Fitting a nanobody to Mb0899c

A binder that covers exposed leucines, valines and prolines must also accommodate the charged side chains among them, which are costly to strip of water without a partner. That is the problem posed by this patch of strands and loops on Mb0899c, an uncharacterized protein from Mycobacterium bovis.

Target sequence: WLLVRGHGPQQPEISAYSHGHLTRVGPYLYCNVVDLDDCQTPQAQGELPVSERYPVQLSVPEVISRAPWRLLQVYQDPANTTSTLFRPDTRLAVTIPTVDPQRGRLTGIVVQLLTLVVDHSGELRDVPHAEWSVRLIF

Starting nanobody: QWQLVESGGGLVQAGGSLRLSCTASGFTFRYAVMGWYRQTAGNEREWVAFINSGGYPNYADSVKGRFTISRDNAKNTVYLQMNSLKPEDTAVYYCAAKRVGDEEMSWGQGTPVTVSS

In silico complex, binder last:
């Protein structure tokens, strides 16, 4: 039941770069938007060597940037995690400092594609249907 | 902000059909959940149908099998085909929309539907 490589892009990748180090990662979670019980966990978390002196340059492919997507910046204390929602077609690249004066060291970057689901009571809730994750290694 | 404009309401005899339309103006229509609510006098609005961005419909139990929701993303329009109408379906029907990250629903002005016996 492993994904078959060589059939062209099946799942989009994000890119993270910092001071000579580049990582490209596929999704950690990837669900069918019309059937959220149909999910795959095709890849483990990516890793990127970083330093306090240089930021991360994050890029997302068009399939992500043309949809509403969310950036989570995870810090040493996860309670300091920040969340930014980008409207479709407004952002495909972000520069992220690896140290925040109030939050400390950035330890992870998560990109999410979100969708709305309706529950049995008719209430709409945001849920992720795809996630990409990069751990930063100082 | 989104604008939602409904049309297609009116008076119809029981057993008849109506088709409601709602045209949205907004640049993210294809990623929104679109839907219909209805309201009778003195009652809260009740959910009727939703259709997600991928075209997957959801219906309230009271309308399953009689109503069909669909969307045309090229025209920024959602439709509600209402068949086998009953006097109990008499209400003001509201088009509704929600995007990821919105705190509140966006609403149309409403279109009245009256089903006579």
């Amino acid at each position: 039941w492993l994904l078959v490589r060589g059939h062209g892009p099946q799942q989009p990748e994000i890119s993270a770069y910092s001071h000579g180090h580049l990582t490209r990662v596929g999704p950690y979670l990837y669900c069918n938007v019309v059937d959220l019980d149909d999910c795959q966990t095709p890849q483990a978390q990516g890793e990127l060597p970083v330093s306090e002196r240089y930021p991360v340059q994050l890029s997302v492919p068009e399939v992500i940037s043309r949809a509403p997507w969310r950036l989570l910046q995870v810090y040493q204390d996860p309670a300091n995690t920040t969340s930014t929602l980008f409207r479709p077609d407004t952002r495909l690249a972000v520069t992220i400092p690896t140290v925040d004066p109030q939050r400390g060291r950035l330890t992870g970057i998560v990109v999410q594609l979100l969708t709305l689901v309706v529950d049995h009571s008719g209430e709409l809730r945001d849920v992720p249907h795809a996630e990409w994750s990069v751990r930063l290694i100082f | 902000q989104w604008q939602l404009v409904e049309s297609g309401g009116g008076l119809v005899q029981a057993g008849g059909s109506l088709r409601l339309s709602c045209t949205a103006s907004g640049f993210t229509f294809r990623y929104a959940v679109m839907g219909w609510y209805r309201q009778t006098a003195g009652n809260e609005r009740e959910w009727v149908a939703f259709i997600n961005s991928g075209g997957y419909p959801n219906y309230a139990d009271s309308v399953k099998g009689r109503f069909t929701i669909s969307r045309d993303n090229a025209k920024n329009t959602v439709y509600l085909q209402m068949n086998s109408l009953k006097p109990e379906d008499t209400a003001v029907y509201y088009c509704a929309a929600k995007r990821v990250g919105d705190e509140e629903m966006s609403w149309g002005q409403g279109t009245p539907v009256t089903v006579s016996s």

Every structure and every effect on binding described here is computed, not measured. Numbering runs sequentially along each chain, not by an antibody scheme. Each step swaps binder residues in the parent, the best design so far, and the residues they touch are the target's. Swaps carry forward only when a step yields a new parent.

Step 1 makes Arg99→Tyr in CDR3. The starting nanobody has no reliable placement on the target, so the arginine's contacts are unknown. The prediction hardly changes, and the parent stays. Trading this charge for an aromatic ring leaves the placement just as unresolved.

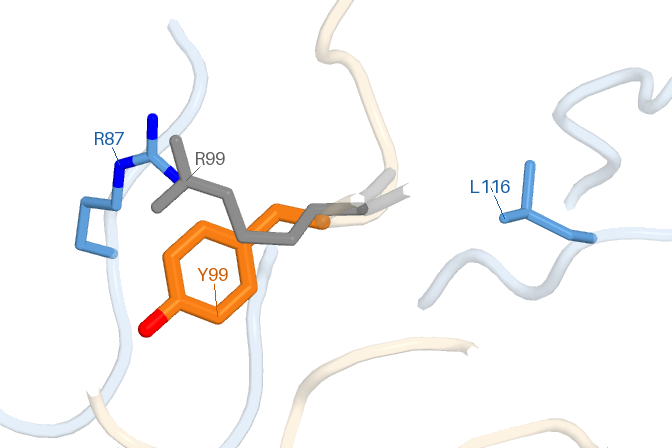
Arg99→Tyr with target Arg87 and Leu116, the old side chain in gray, the new in orange and target residues in blue. The close-ups each come from a single predicted structure, whose polar contacts are dashed; the text goes by what most predictions agree on, which may be fewer bonds.

Step 2 combines Thr28→Leu in CDR1 with Val100→Arg, Gly101→Ile and Met105→Leu in CDR3, again without known contacts. The design comes out behind in the prediction. It has no dependable pose either, so the structure offers no explanation.

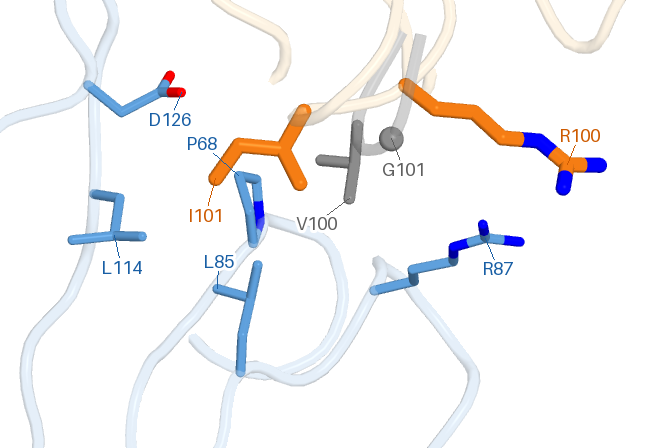
Val100→Arg and Gly101→Ile with target Pro68, Leu85, Arg87 and Asp126, the old binder overlaid on the new pose.

Step 3 pairs Asn58→Lys in CDR2 with Met105→Pro, still on the unplaced starting design. The modelled interface improves, and this becomes the parent. The nanobody now settles on the target, although neither new residue keeps a contact with it. Proline may restrict CDR3 to a useful shape, but the two swaps cannot be separated.

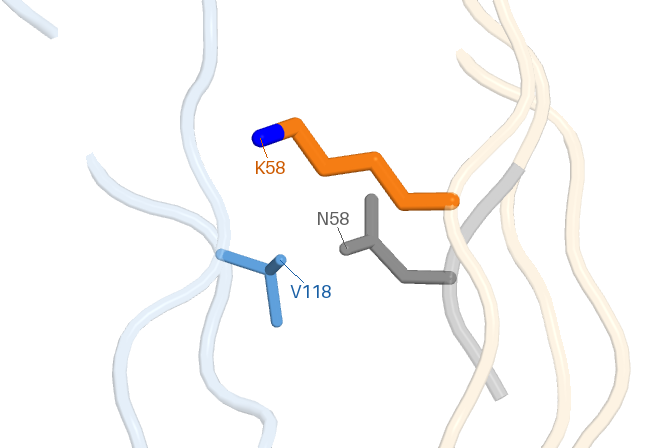
Asn58→Lys, shown with target Val118.

Step 4 makes Val33→Thr in CDR1, with Val100→Tyr, Gly101→Asp and Glu104→Gly in CDR3. Val33 rests on target Leu116 and Leu124, and Val100 nestles among Pro68, Leu85, Leu114 and Thr115. The Gly101 backbone hydrogen-bonds to target Asp126, while Glu104 has no lasting partner. A large predicted loss follows, and the pose becomes uncertain. Tyrosine may be too bulky for the valine's niche, and aspartate may repel target Asp126, though neither is tested alone.

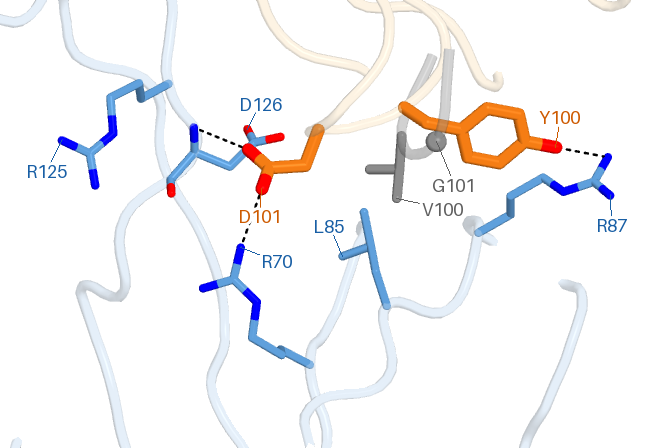
Val100→Tyr and Gly101→Asp with target Leu85, Arg87 and Asp126, the old binder overlaid on the new pose.

Step 5 is Tyr31→Val in CDR1. The tyrosine lies against target Pro88 and hydrogen-bonds to Asp89. The variant is probably a poorer predicted binder. Val31 holds no contact, binder Val100 leaves target Leu85, and binder Arg99 moves away from target Arg87. Valine seems too short to reach the proline's loop.

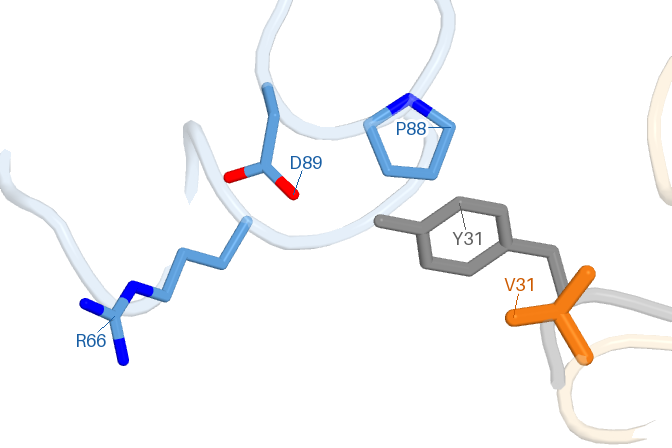
Tyr31→Val with target Arg66, Pro88 and Asp89.

Step 6 joins Arg99→Tyr to Asp102→Glu in CDR3. Arg99 sits near the likewise positive target Arg87, and Asp102 has no regular contact. The pair underperforms badly in silico, leaving no trustworthy pose. Removing a repulsion looks sensible, and the parent's contacts do not explain the loss.

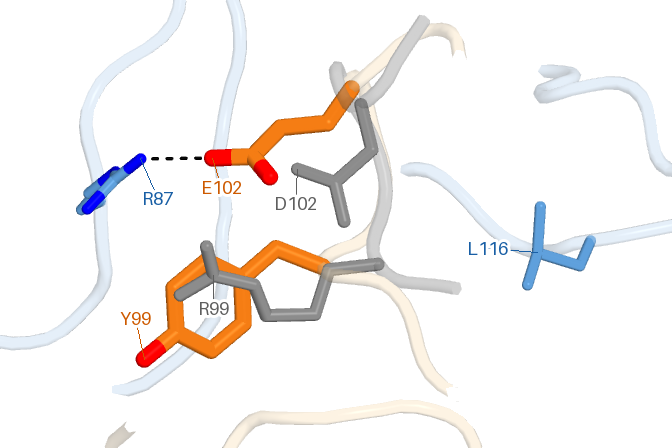
Arg99→Tyr and Asp102→Glu with target Arg87 and Leu116.

Step 7 changes the same arginine, next to target Arg87, by Arg99→Gln. The modelled interface deteriorates. Gln99 only grazes target Leu116. Binder Tyr56 gains hydrogen bonds to target Asp35 and the Leu36 backbone, but binder Tyr37 loses its bond to the target Gly122 backbone, and Val100 comes off target Pro68 and Thr115. Those losses plausibly outweigh the relief of charge repulsion.

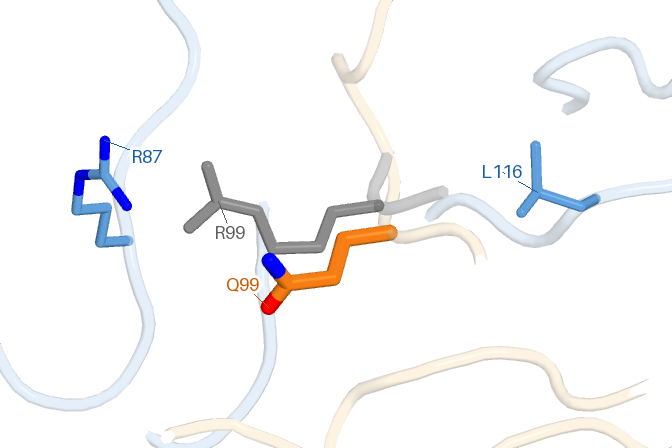
Arg99→Gln with target Arg87 and Leu116.

Step 8 combines Val33→Thr, Arg99→Tyr, Asp102→Glu and Glu104→Gly. Val33 touches target Leu116 and Leu124, Arg99 is near Arg87, and neither acid is steadily engaged. This design comes out ahead in the prediction, and all four swaps enter the parent. Thr33 keeps target Leu116, Tyr99 lies against Arg87, and Glu102 reaches Leu85 while forming a salt bridge with Arg87. Binder Lys98 trades a hydrogen bond to the target Leu124 backbone for a salt bridge with Asp126, and binder Val100 leaves target Leu85. Better charge pairing probably helps. Yet the swaps at 99 and 102 fare badly in step 6, so they appear to need Thr33, Gly104 or both.

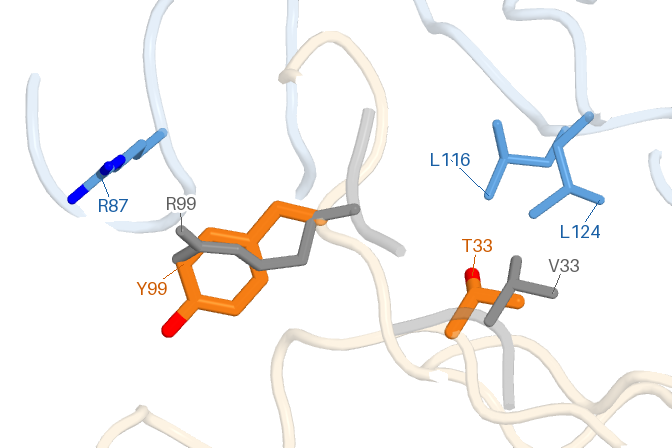
Val33→Thr and Arg99→Tyr with target Arg87, Leu116 and Leu124.

Step 9 makes Thr28→Asp, Tyr99→Asn, Glu102→Asp and Pro105→Phe. Tyr99 and Glu102 both engage target Arg87, the glutamate also touching Leu85, while Thr28 and Pro105 have no stable partners. The result is a predicted loss. The pose shifts: Phe105 meets target Leu124, Asn99 brushes Leu116, and neither aspartate finds a partner. Binder Tyr31 picks up target Arg66 and Ala67, but binder Lys98 loses its salt bridge and Val100 some of its packing. The shorter side chains may let go of target Arg87, or the phenylalanine may displace CDR3.

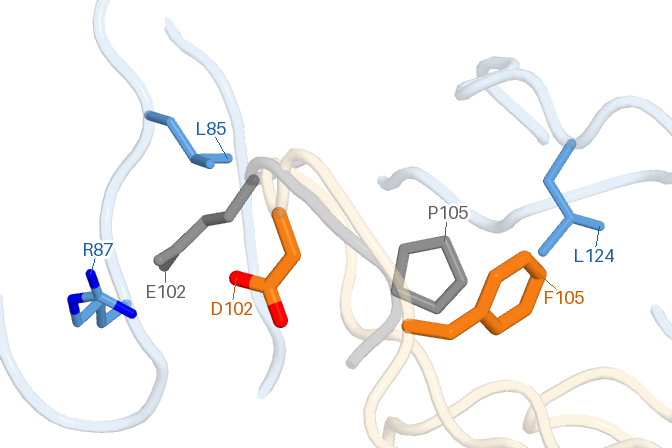
Glu102→Asp and Pro105→Phe with target Leu85, Arg87 and Leu124.

Step 10 is Tyr31→Gly, replacing the side chain that meets target Pro88 and Asp89. The design falls far behind in the prediction and can no longer be placed with confidence. Glycine offers nothing to cover the proline and may also loosen CDR1, which could explain a heavier cost than valine's.

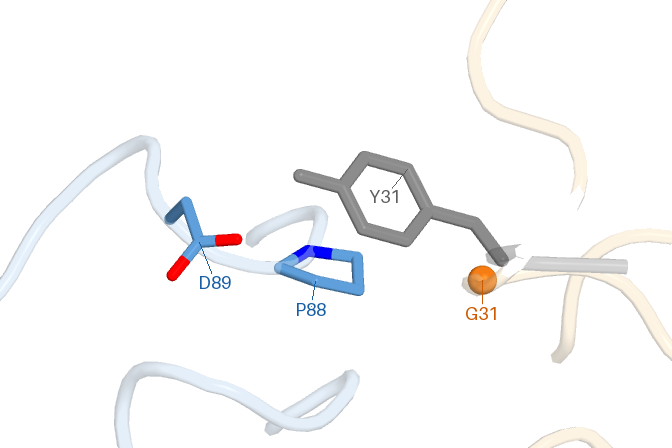
Tyr31→Gly with target Pro88 and Asp89.

Step 11 brings Thr28→Asp, Arg30→Glu and Tyr31→Asp to CDR1, and Lys98→Arg to CDR3. Thr28 is unengaged, Arg30 skims target Asp89, and Tyr31 meets Pro88 and Asp89. Lys98 lies across target Leu116 and Leu124 and pairs with Asp126. The modelled interface deteriorates sharply. Both new aspartates form salt bridges with target Arg87, but binder Glu102 loses its own. Asp31 still touches target Pro88, Glu30 has no partner, and Arg98 keeps Leu124 and Asp126 but not Leu116. The added acids may compete for the arginine and repel target Asp89, so new salt bridges need not mean a net gain.

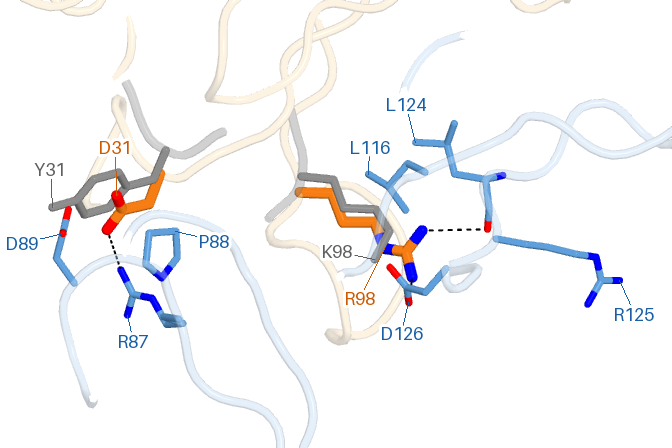
Lys98→Arg and Tyr31→Asp with target Arg87, Pro88, Asp89, Leu124 and Asp126.

Step 12 makes Tyr31→His, Lys58→Thr, Glu102→Asp and Pro105→Leu. Tyr31 contacts target Pro88 and Asp89, Glu102 contacts Leu85 and Arg87, and the other two have no persistent partners. The prediction is about level, so the parent stays. His31 covers target Pro88 and bonds to the Arg66 backbone, Asp102 retains the Arg87 bridge, Thr58 meets Val118, and Leu105 grazes Leu124. Gains and costs elsewhere may cancel: binder Asn52 bonds to target Thr115, but binder Lys98 loses its bridge and Arg30 nears the positive target Arg66.

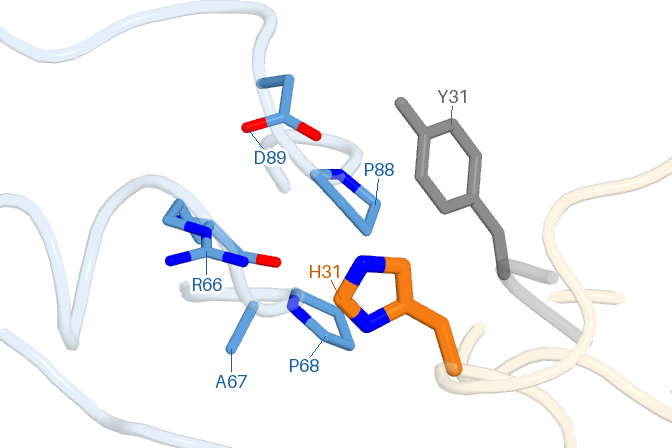
Tyr31→His with target Arg66, Pro88 and Asp89.

Step 13 combines Phe50→Thr in CDR2 with Lys58→Ile, Lys98→Val and Glu102→Trp. Phe50 presses on target Val117, Val118 and Leu124, and Lys58 is free. Lys98 and Glu102 bridge to target Asp126 and Arg87, respectively. The variant underperforms in silico. It docks differently, with Trp102 around target Val74, Thr107 and Arg135, Val98 on Tyr28 and Gln45, Ile58 on Leu29 and Cys39 to Thr41, and Thr50 unengaged. Without the ring and the paired charges, the original site presumably no longer suits it.

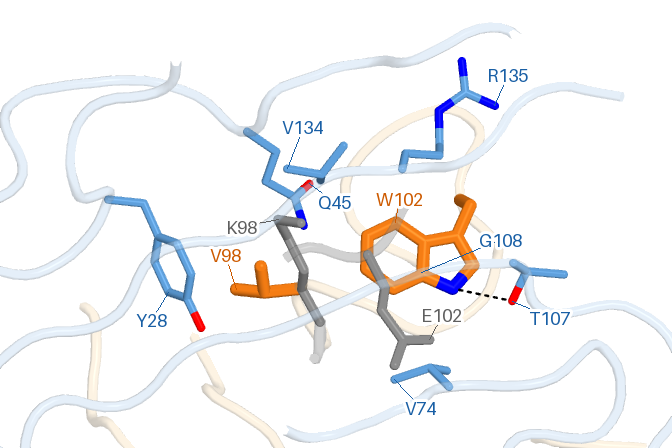
Glu102→Trp and Lys98→Val with target Tyr28, Gln45, Thr107 and Arg135, the old binder overlaid on the new pose.

Step 14 takes just Tyr31→Asp and Lys98→Arg. The tyrosine meets target Pro88 and Asp89, and the lysine meets Leu116, Leu124 and Asp126. The predicted loss is large, with no settled pose. The acids at 28 and 30 in step 11 are thus not needed for a steep drop. Repulsion between binder Asp31 and target Asp89 is a reasonable suspect, but the bulkier Arg98 may contribute.

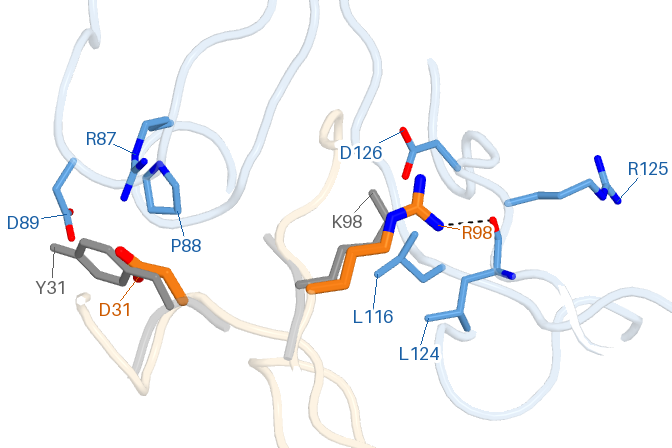
Tyr31→Asp and Lys98→Arg with target Pro88, Asp89, Leu116, Leu124 and Asp126.

Step 15 is Tyr31→Arg, again replacing the ring that meets target Pro88 and Asp89. The variant is a better predicted binder and becomes the parent. Arg31 lies against target Pro88 without the hydrogen bond to Asp89, and binder Tyr99 comes off target Arg87. These contacts alone do not explain the gain. Arginine's long chain may stand in for the ring, with its charge suiting the nearby acid even though no salt bridge appears.

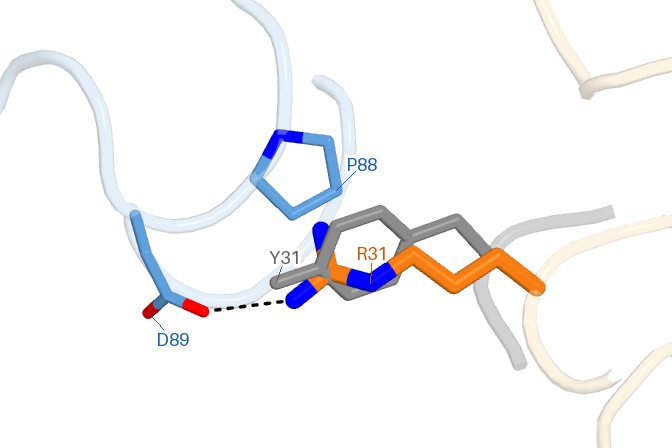
Tyr31→Arg with target Pro88 and Asp89.

Step 16 makes Arg31→Tyr, Lys58→Asn, Glu102→Asp and Pro105→Asp. In this parent Arg31 covers target Pro88, Lys58 brushes Val34, Glu102 engages Leu85 and Arg87, and Pro105 has no fixed contact. The design is a much poorer predicted binder, and its placement is uncertain. Both swaps that first settle the pose in step 3 are gone, which may matter, but the changes at 31 and 102 could share the blame.

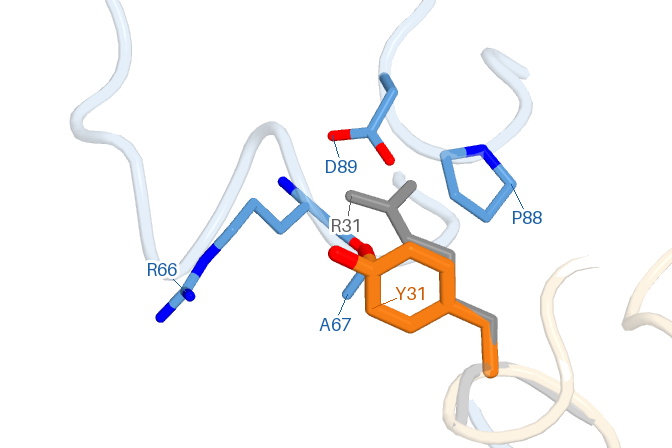
Arg31→Tyr with target Arg66, Pro88 and Asp89, the old binder overlaid on the new pose.

Step 17 pairs Phe50→Ala with Lys58→Ile. The phenylalanine sits on target Val118 and Leu124, while the lysine just reaches Val34. A steep predicted loss follows, and no clear pose remains. Alanine probably leaves the hydrophobic strand surface uncovered. Step 13 is consistent with that, although Ile58 accompanies the loss of the ring both times.

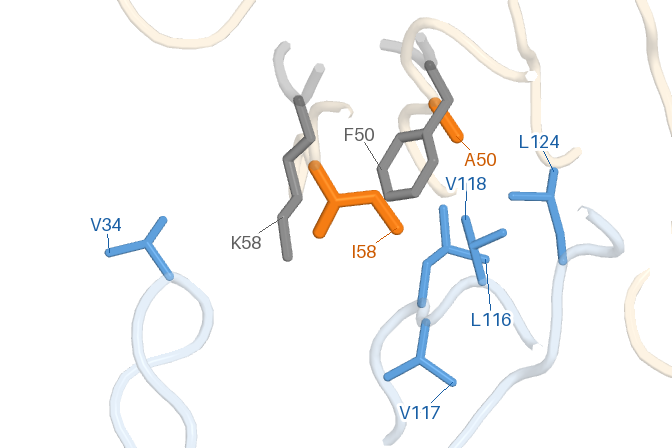
Phe50→Ala and Lys58→Ile with target Val34, Val118 and Leu124.

Step 18 makes Phe50→Trp and Gly101→Ile. Phe50 covers target Val118 and Leu124, and the Gly101 backbone bonds to Asp126. The pair underperforms heavily in silico, without a credible pose. Tryptophan may overfill the space, or branched isoleucine may distort the backbone that presents the hydrogen bond.

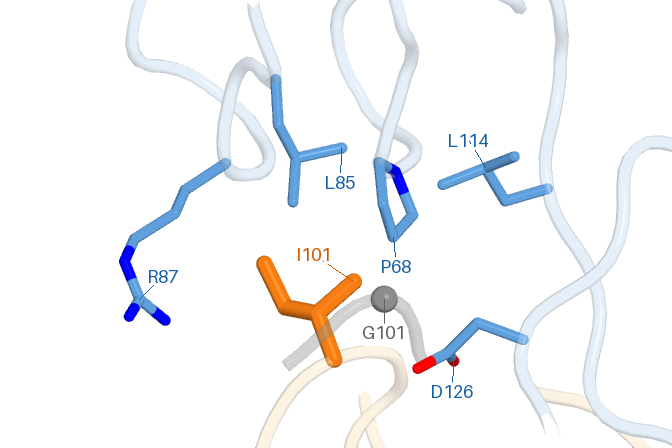
Gly101→Ile with target Pro68, Leu85, Arg87, Leu114 and Asp126.

The best design is the parent from step 15, carrying Tyr31→Arg, Val33→Thr, Asn58→Lys, Arg99→Tyr, Asp102→Glu, Glu104→Gly and Met105→Pro. It is a far better predicted binder than the start, with an interface modelled at moderate confidence.

Final sequence: QWQLVESGGGLVQAGGSLRLSCTASGFTFRRATMGWYRQTAGNEREWVAFINSGGYPKYADSVKGRFTISRDNAKNTVYLQMNSLKPEDTAVYYCAAKYVGEEGPSWGQGTPVTVSS

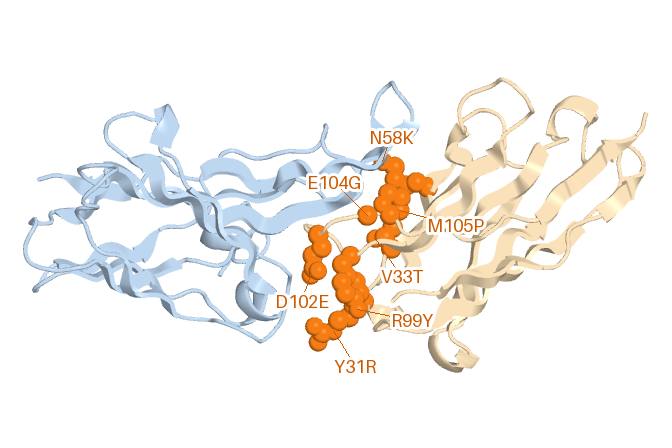
The final complex, with the target pale blue, the binder pale orange and side chains that differ from the start as orange spheres.

The predictions favor a binder that covers this target's hydrophobic strands and meets their charges with opposite ones. In CDR3, that means a compact Val100 against target Pro68 and Leu114 to Leu116, and Gly101 offering its backbone to target Asp126. Long charged side chains do double duty: binder Lys98 crosses target Leu116 and Leu124 to pair with Asp126, and binder Glu102 rests on target Leu85 while pairing with Arg87.

Outside CDR3, the favored design places aromatic Phe50 on target Val118 and Leu124, Trp47 on Val118, Tyr56 on Val34 and small Thr33 on Leu116, with framework Tyr37 bonding to the target Gly122 backbone. Binder position 31 prefers a side chain that reaches target Pro88 without negative charge, arginine being the best tried. Binder Lys58, Tyr99, Gly104 and Pro105 make little final contact, but arrive in improving combinations.

The predictions argue against small residues at 31 and, on the evidence of combined swaps, against an acidic CDR1, extra bulk at 100 or 101, and resizing Phe50. They also favor judging swaps in context, since a pair that loses on its own can belong to a predicted gain.